Fitting an antibody Fv to a Streptomyces WD40 repeat protein

This site on a WD40 repeat domain-containing protein from Streptomyces poses a mixed chemical problem. Leucines, prolines and aromatic rings lie among charged side chains and loop backbone, so a binder must cover greasy surface while giving partners to the polar groups it buries.

The target sequence is: MTGHTGAVRCVTFSPDGQLVASTGDDATVRFWSPVAGRPLGKPLTGHHGPVTGVSFAPNGGLLSTTGTDRTLRLWPHPAI

The starting Fv is: VH: QVQLKESGPGLVAPSQSLSITCTVSGFSLPYTAINWVRQPPGKGLEWLGMIRSSGSAYYNSALKSRLSISKDNSKSQVFLKMNSLHTDDTARYYCARYEIVYTEYWGQGTTLTVSS VL: DIQMTQSPASLSASVGETVTITCRASGNIYNGVAWYQQKQGKSPQLLVYYASRLDDGVPSRFSGSGSGTQYSLKINSLQPEDFGSYYCQHSFLSPYTFGGGTKLEIK

Every structure and binding effect described here is computed, and none is measured. Residues are numbered sequentially along each chain, not by an antibody scheme. Binder residues are marked heavy or light, and all others belong to the target. Each design is compared with its parent, the best design up to that point.

What does light p.Tyr50Phe do in CDR-L2?

Result: A weaker binder is expected. The tyrosine rests against target Leu44, Trp75 and Pro76, whereas the phenylalanine design cannot be placed reliably on the target. Only a hydroxyl is removed, which suggests that it matters, although the contacts do not show why. Tyrosine stays.

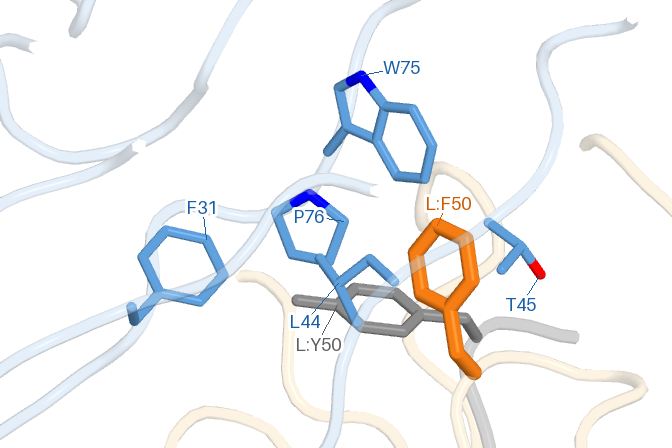
Light p.Tyr50Phe is shown near Leu44, Trp75 and Pro76, with the old side chain gray, the new one orange and target residues blue. Only one of the repeated predictions is pictured each time, with dashes for its possible hydrogen bonds; the text follows the consensus of the predictions, so the two can differ.

How does light p.Arg53Gln, in the same loop, fare?

Result: This design is expected to be a stronger binder and becomes the parent. Arginine touches and hydrogen-bonds to target Thr45. Glutamine does both, while adding a bond to the Thr45 backbone and contact with Leu44. Elsewhere, light Tyr30 gains Trp75 and Pro76, and heavy Ser53 gains Ile80. A shorter, neutral side chain may settle more closely against this loop.

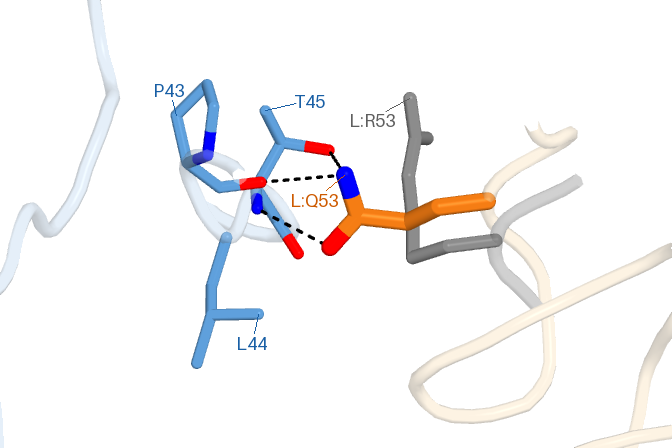
Light p.Arg53Gln is shown with target Pro43, Leu44 and Thr45.

What follows from heavy p.Val101Asn in CDR-H3?

Result: Predicted binding is about the same, so the parent stays. Valine grazes target Pro78, and asparagine brushes Pro76 through Ala79 without a firm hold. Some other contacts lapse, including the backbone hydrogen bond from heavy Ile100 to Ala79.

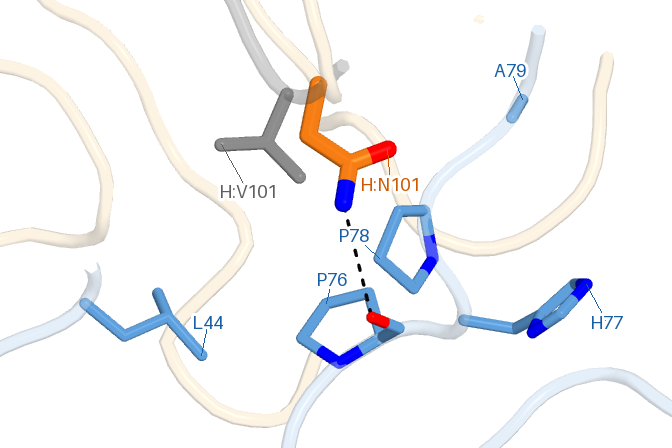
Heavy p.Val101Asn is shown with target Pro76, His77, Pro78 and Ala79.

What about heavy p.Ser28Phe in CDR-H1?

Result: No real change in binding is expected, and the replacement is dropped. Neither serine nor phenylalanine holds a lasting contact with the target, so the added ring apparently finds nothing to cover.

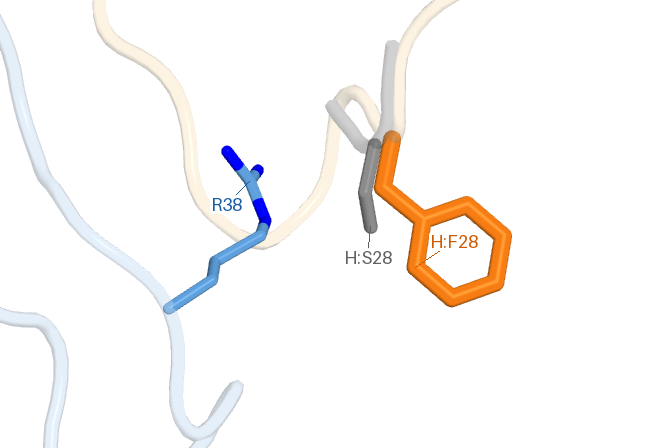
Heavy p.Ser28Phe is shown with target Arg38.

How does CDR-L2 respond to light p.Gln53Ile?

Result: The design is expected to bind much like its parent, which is retained. Isoleucine still lies against target Leu44 and Thr45 but cannot make glutamine's hydrogen bonds. Those bonds therefore seem dispensable, and glutamine's advantage over arginine may owe more to fit or to the loss of charge.

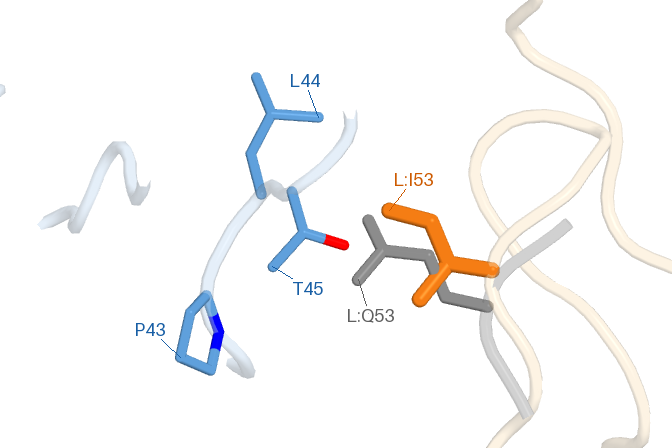
Light p.Gln53Ile is shown with target Pro43, Leu44 and Thr45.

What comes of heavy p.Tyr102Ile in CDR-H3?

Result: Expected binding stays level, and tyrosine is kept. Tyrosine leans on target Lys42 and hydrogen-bonds to its backbone, while isoleucine touches Gly41 and Lys42 without that bond. Heavy Glu99 gains contact with Leu40 and a salt bridge to Arg38, but heavy Arg97 also comes near that like charge. These changes may cancel.

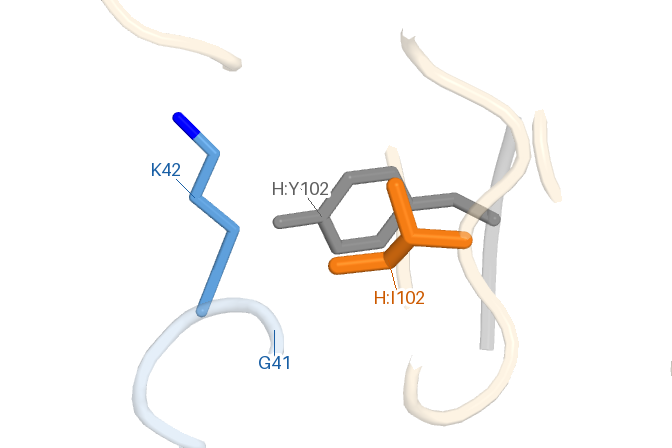
Heavy p.Tyr102Ile is shown with target Gly41 and Lys42.

What is the effect of light p.Val33Leu in CDR-L1?

Result: Predicted strength is essentially unchanged, so valine remains. Neither side chain engages the target steadily. A hydrogen bond appears between heavy Glu99 and the target Gly41 backbone, with no evident benefit.

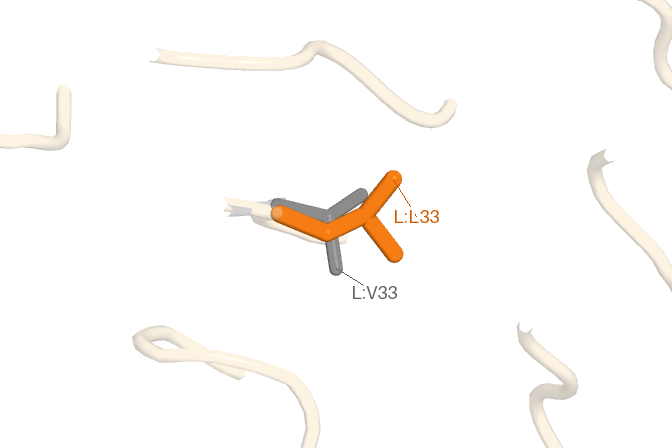
Light p.Val33Leu is shown, with no target residue near enough to draw.

How does light p.Gln53Leu/p.Asp55Lys perform in CDR-L2?

Result: This pair is expected to make a weaker binder and is discarded. Leucine gives up glutamine's hydrogen bonds and Leu44 contact, only skimming target Thr45. Lysine abolishes the aspartate's salt bridge to Lys42, and contacts with Trp75, Ala79 and Ile80 fade elsewhere. Reversing a charge beside a target lysine is a plausible cause, but neither replacement is tested alone.

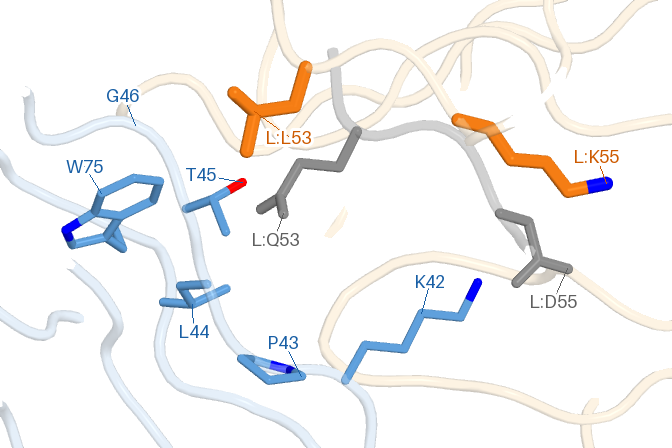
Light p.Gln53Leu/p.Asp55Lys is shown with target Lys42, Leu44 and Thr45.

Where does heavy p.Ser54Arg/p.Tyr58Ser in CDR-H2 lead?

Result: A stronger binder is expected, and both replacements carry forward. Neither original residue has a steady target contact. Heavy Arg54 now lies along target Gln18 and hydrogen-bonds to it, and heavy Ser53 bonds to Gln18 too. Heavy Ser58 stays out of contact. Arginine's long polar reach is a reasonable explanation, though the pair shares the credit.

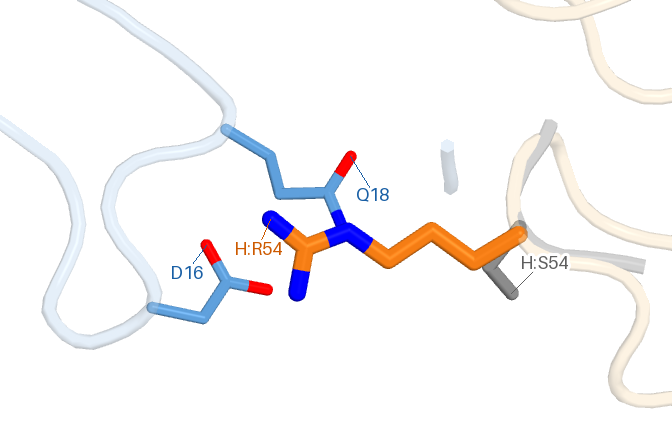
Heavy p.Ser54Arg is shown with target Asp16 and Gln18.

What happens with light p.Tyr30Trp in CDR-L1?

Result: The design is expected to be a weaker binder, so tyrosine stays. Tyrosine spans target Leu62, Leu74, Trp75 and Pro76, but tryptophan holds only the leucines. Heavy Val101 gains contact with Pro78 without making up the difference. The larger ring system probably fits this hydrophobic patch less well.

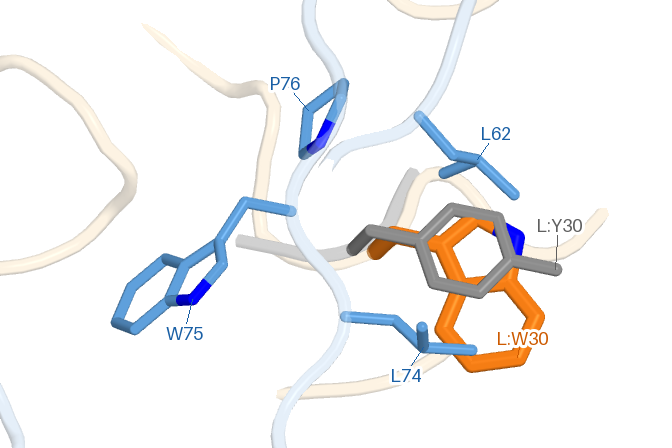
Light p.Tyr30Trp is shown with target Leu62, Leu74, Trp75 and Pro76.

What do heavy p.Ile100Leu in CDR-H3 and light p.Gly32Phe in CDR-L1 do together?

Result: A much weaker binder is expected, and both are dropped. In the parent, heavy Ile100 nestles against target Phe31, Leu40 and Pro78 and makes a backbone hydrogen bond with Ala79, while light Gly32 grazes Pro76. The new design has no dependable bound arrangement. Crowding is possible, but cannot be assigned to either replacement.

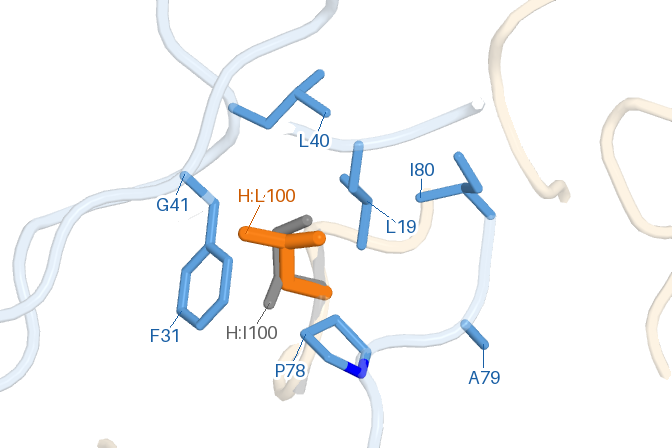
Heavy p.Ile100Leu is shown with target Phe31, Leu40, Pro78 and Ala79.

How does heavy p.Thr32Tyr in CDR-H1 compare?

Result: It is expected to be a stronger binder and takes over as parent. Threonine has no stable target contact, whereas tyrosine just reaches Leu40. Heavy Ile100 gains Gly41, and light Asp56 loses its salt bridge to Lys42. The ring may help cover Leu40, but so faint a touch explains little.

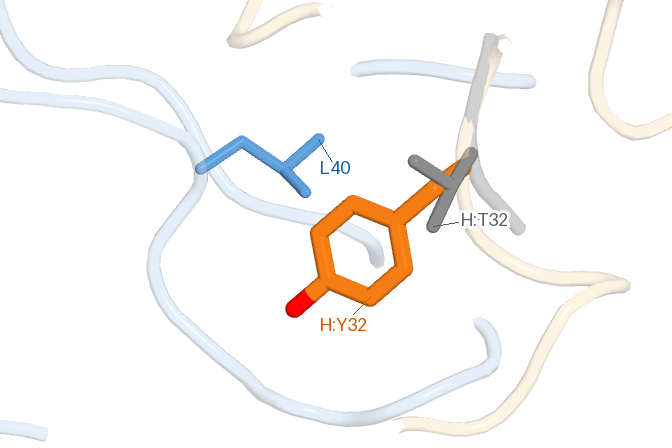
Heavy p.Thr32Tyr is shown with target Leu40.

What results from heavy p.Ile100Tyr with light p.Gly32Ile?

Result: Far weaker binding is predicted, and the parent stands. The model finds no trustworthy placement to succeed the isoleucine's hold on target Phe31, Leu40, Gly41, Pro78 and Ala79. Both unsuccessful pairs at these positions put a side chain on light Gly32, so that glycine may be needed, though neither pair isolates it.

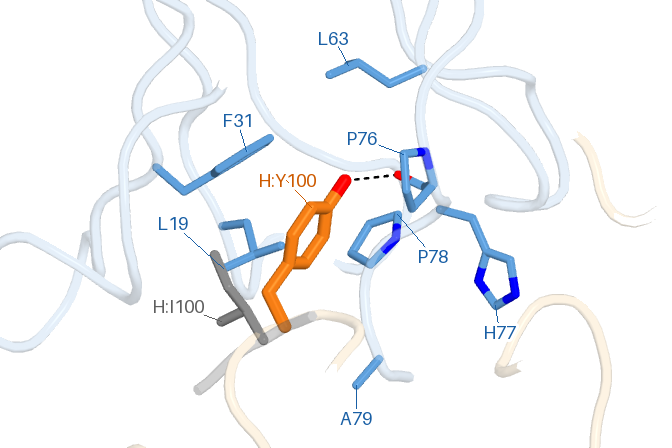
Heavy p.Ile100Tyr is shown with target Phe31, Pro78 and Ala79.

And what of heavy p.Ile100Gly?

Result: This design is expected to be a stronger binder and is the new parent. Glycine surrenders all of isoleucine's nonpolar contacts but keeps the backbone bond to target Ala79. Heavy Tyr32 now rests on Leu40 and heavy Val101 on Pro78, while heavy Arg54 loses a bond to the Asp16 backbone. Removing bulk may let the neighbors settle, with the backbone mattering more than the side chain here.

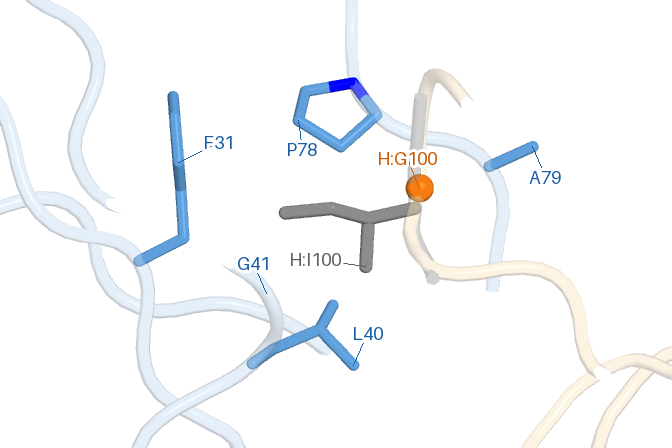
Heavy p.Ile100Gly is shown with target Phe31, Leu40, Pro78 and Ala79.

How does light p.Tyr30Leu turn out in CDR-L1?

Result: A far weaker binder is expected, and it is set aside. Leucine keeps this parent's tyrosine contacts with target Leu62, Leu74 and Trp75 and even adds Pro76. However, light Asn31 loses Trp75, light Phe92 loses Gly61 and heavy Ser53 loses Ile80. Since tryptophan also fares worse, tyrosine's particular shape may be what seats the surrounding loops.

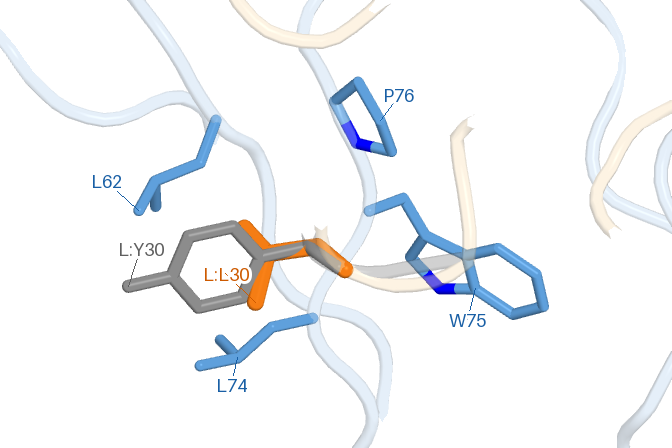
Light p.Tyr30Leu is shown with target Leu62, Leu74, Trp75 and Pro76.

What does heavy p.Tyr98Gln/p.Val101Asn do to CDR-H3?

Result: The expectation is a stronger binder, and both replacements are kept. Glutamine trades tyrosine's firm contact with target Ala79 for a faint touch on Leu40 and Ala79. Asparagine keeps valine's Pro78 contact and adds a hydrogen bond to the His77 backbone. Heavy Ser53 gains bonds to Gln18 and the Ile80 backbone, heavy Arg54 regains Asp16, and heavy Tyr102 no longer leans on Lys42. Asparagine alone makes no difference in an earlier parent, so the gain may depend on heavy Gln98 or on intervening changes such as heavy Gly100.

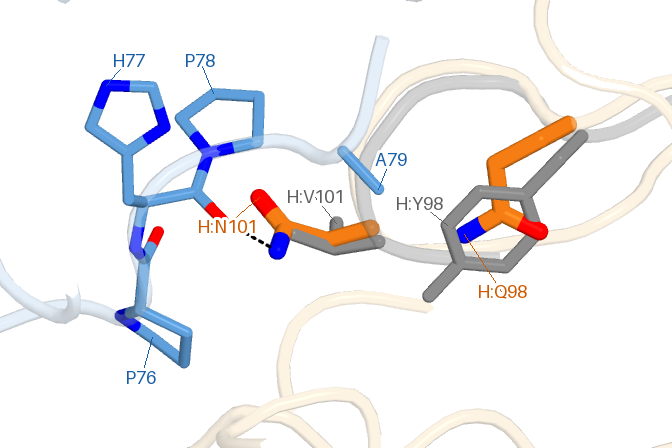
Heavy p.Tyr98Gln/p.Val101Asn is shown with target His77, Pro78 and Ala79.

This last design is the best overall, expected to be a far stronger binder than the start, with a confidently modelled interface. It carries heavy p.Thr32Tyr/p.Ser54Arg/p.Tyr58Ser/p.Tyr98Gln/p.Ile100Gly/p.Val101Asn and light p.Arg53Gln.

Its sequence is: VH: QVQLKESGPGLVAPSQSLSITCTVSGFSLPYYAINWVRQPPGKGLEWLGMIRSRGSASYNSALKSRLSISKDNSKSQVFLKMNSLHTDDTARYYCARQEGNYTEYWGQGTTLTVSS VL: DIQMTQSPASLSASVGETVTITCRASGNIYNGVAWYQQKQGKSPQLLVYYASQLDDGVPSRFSGSGSGTQYSLKINSLQPEDFGSYYCQHSFLSPYTFGGGTKLEIK

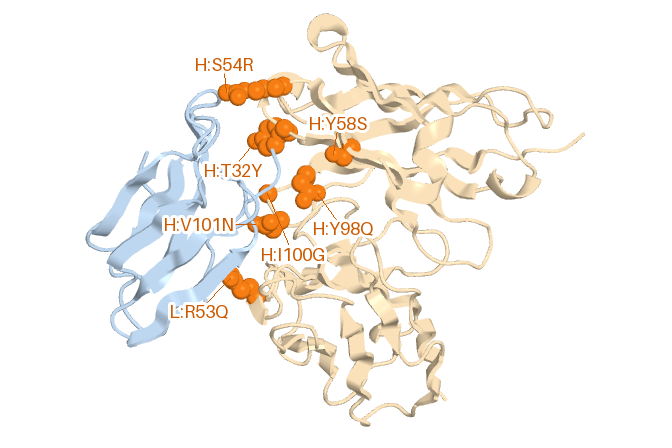
The final complex is shown with the target pale blue, the binder pale orange and side chains differing from the start as orange spheres.

What, then, does this target want? The predictions favor tyrosines at light 30 and 50, covering the hydrophobic surface around Leu62, Leu74, Trp75, Pro76 and Leu44. Light 53 suits neutral glutamine or isoleucine against Leu44 and Thr45. Target Lys42 is met by acidic light Asp55, light Asp56 and heavy Glu104.

On the heavy chain, they favor glycine at 100 and, in combination with glutamine at 98, asparagine at 101, pairing with the backbone at Ala79 and His77. Tyrosines at heavy 31 and 32 cover Val35, Ala36 and Leu40, while heavy Ser53 and Arg54 supply polar partners for Ile80, Gln18 and Asp16.

The predictions argue against exchanging either of those light-chain tyrosines and, less certainly because the evidence comes from pairs, against a positive charge at light 55 or bulk at light 32 and heavy 100. Larger hydrophobic side chains at positions that do not reach the target bring no expected gain.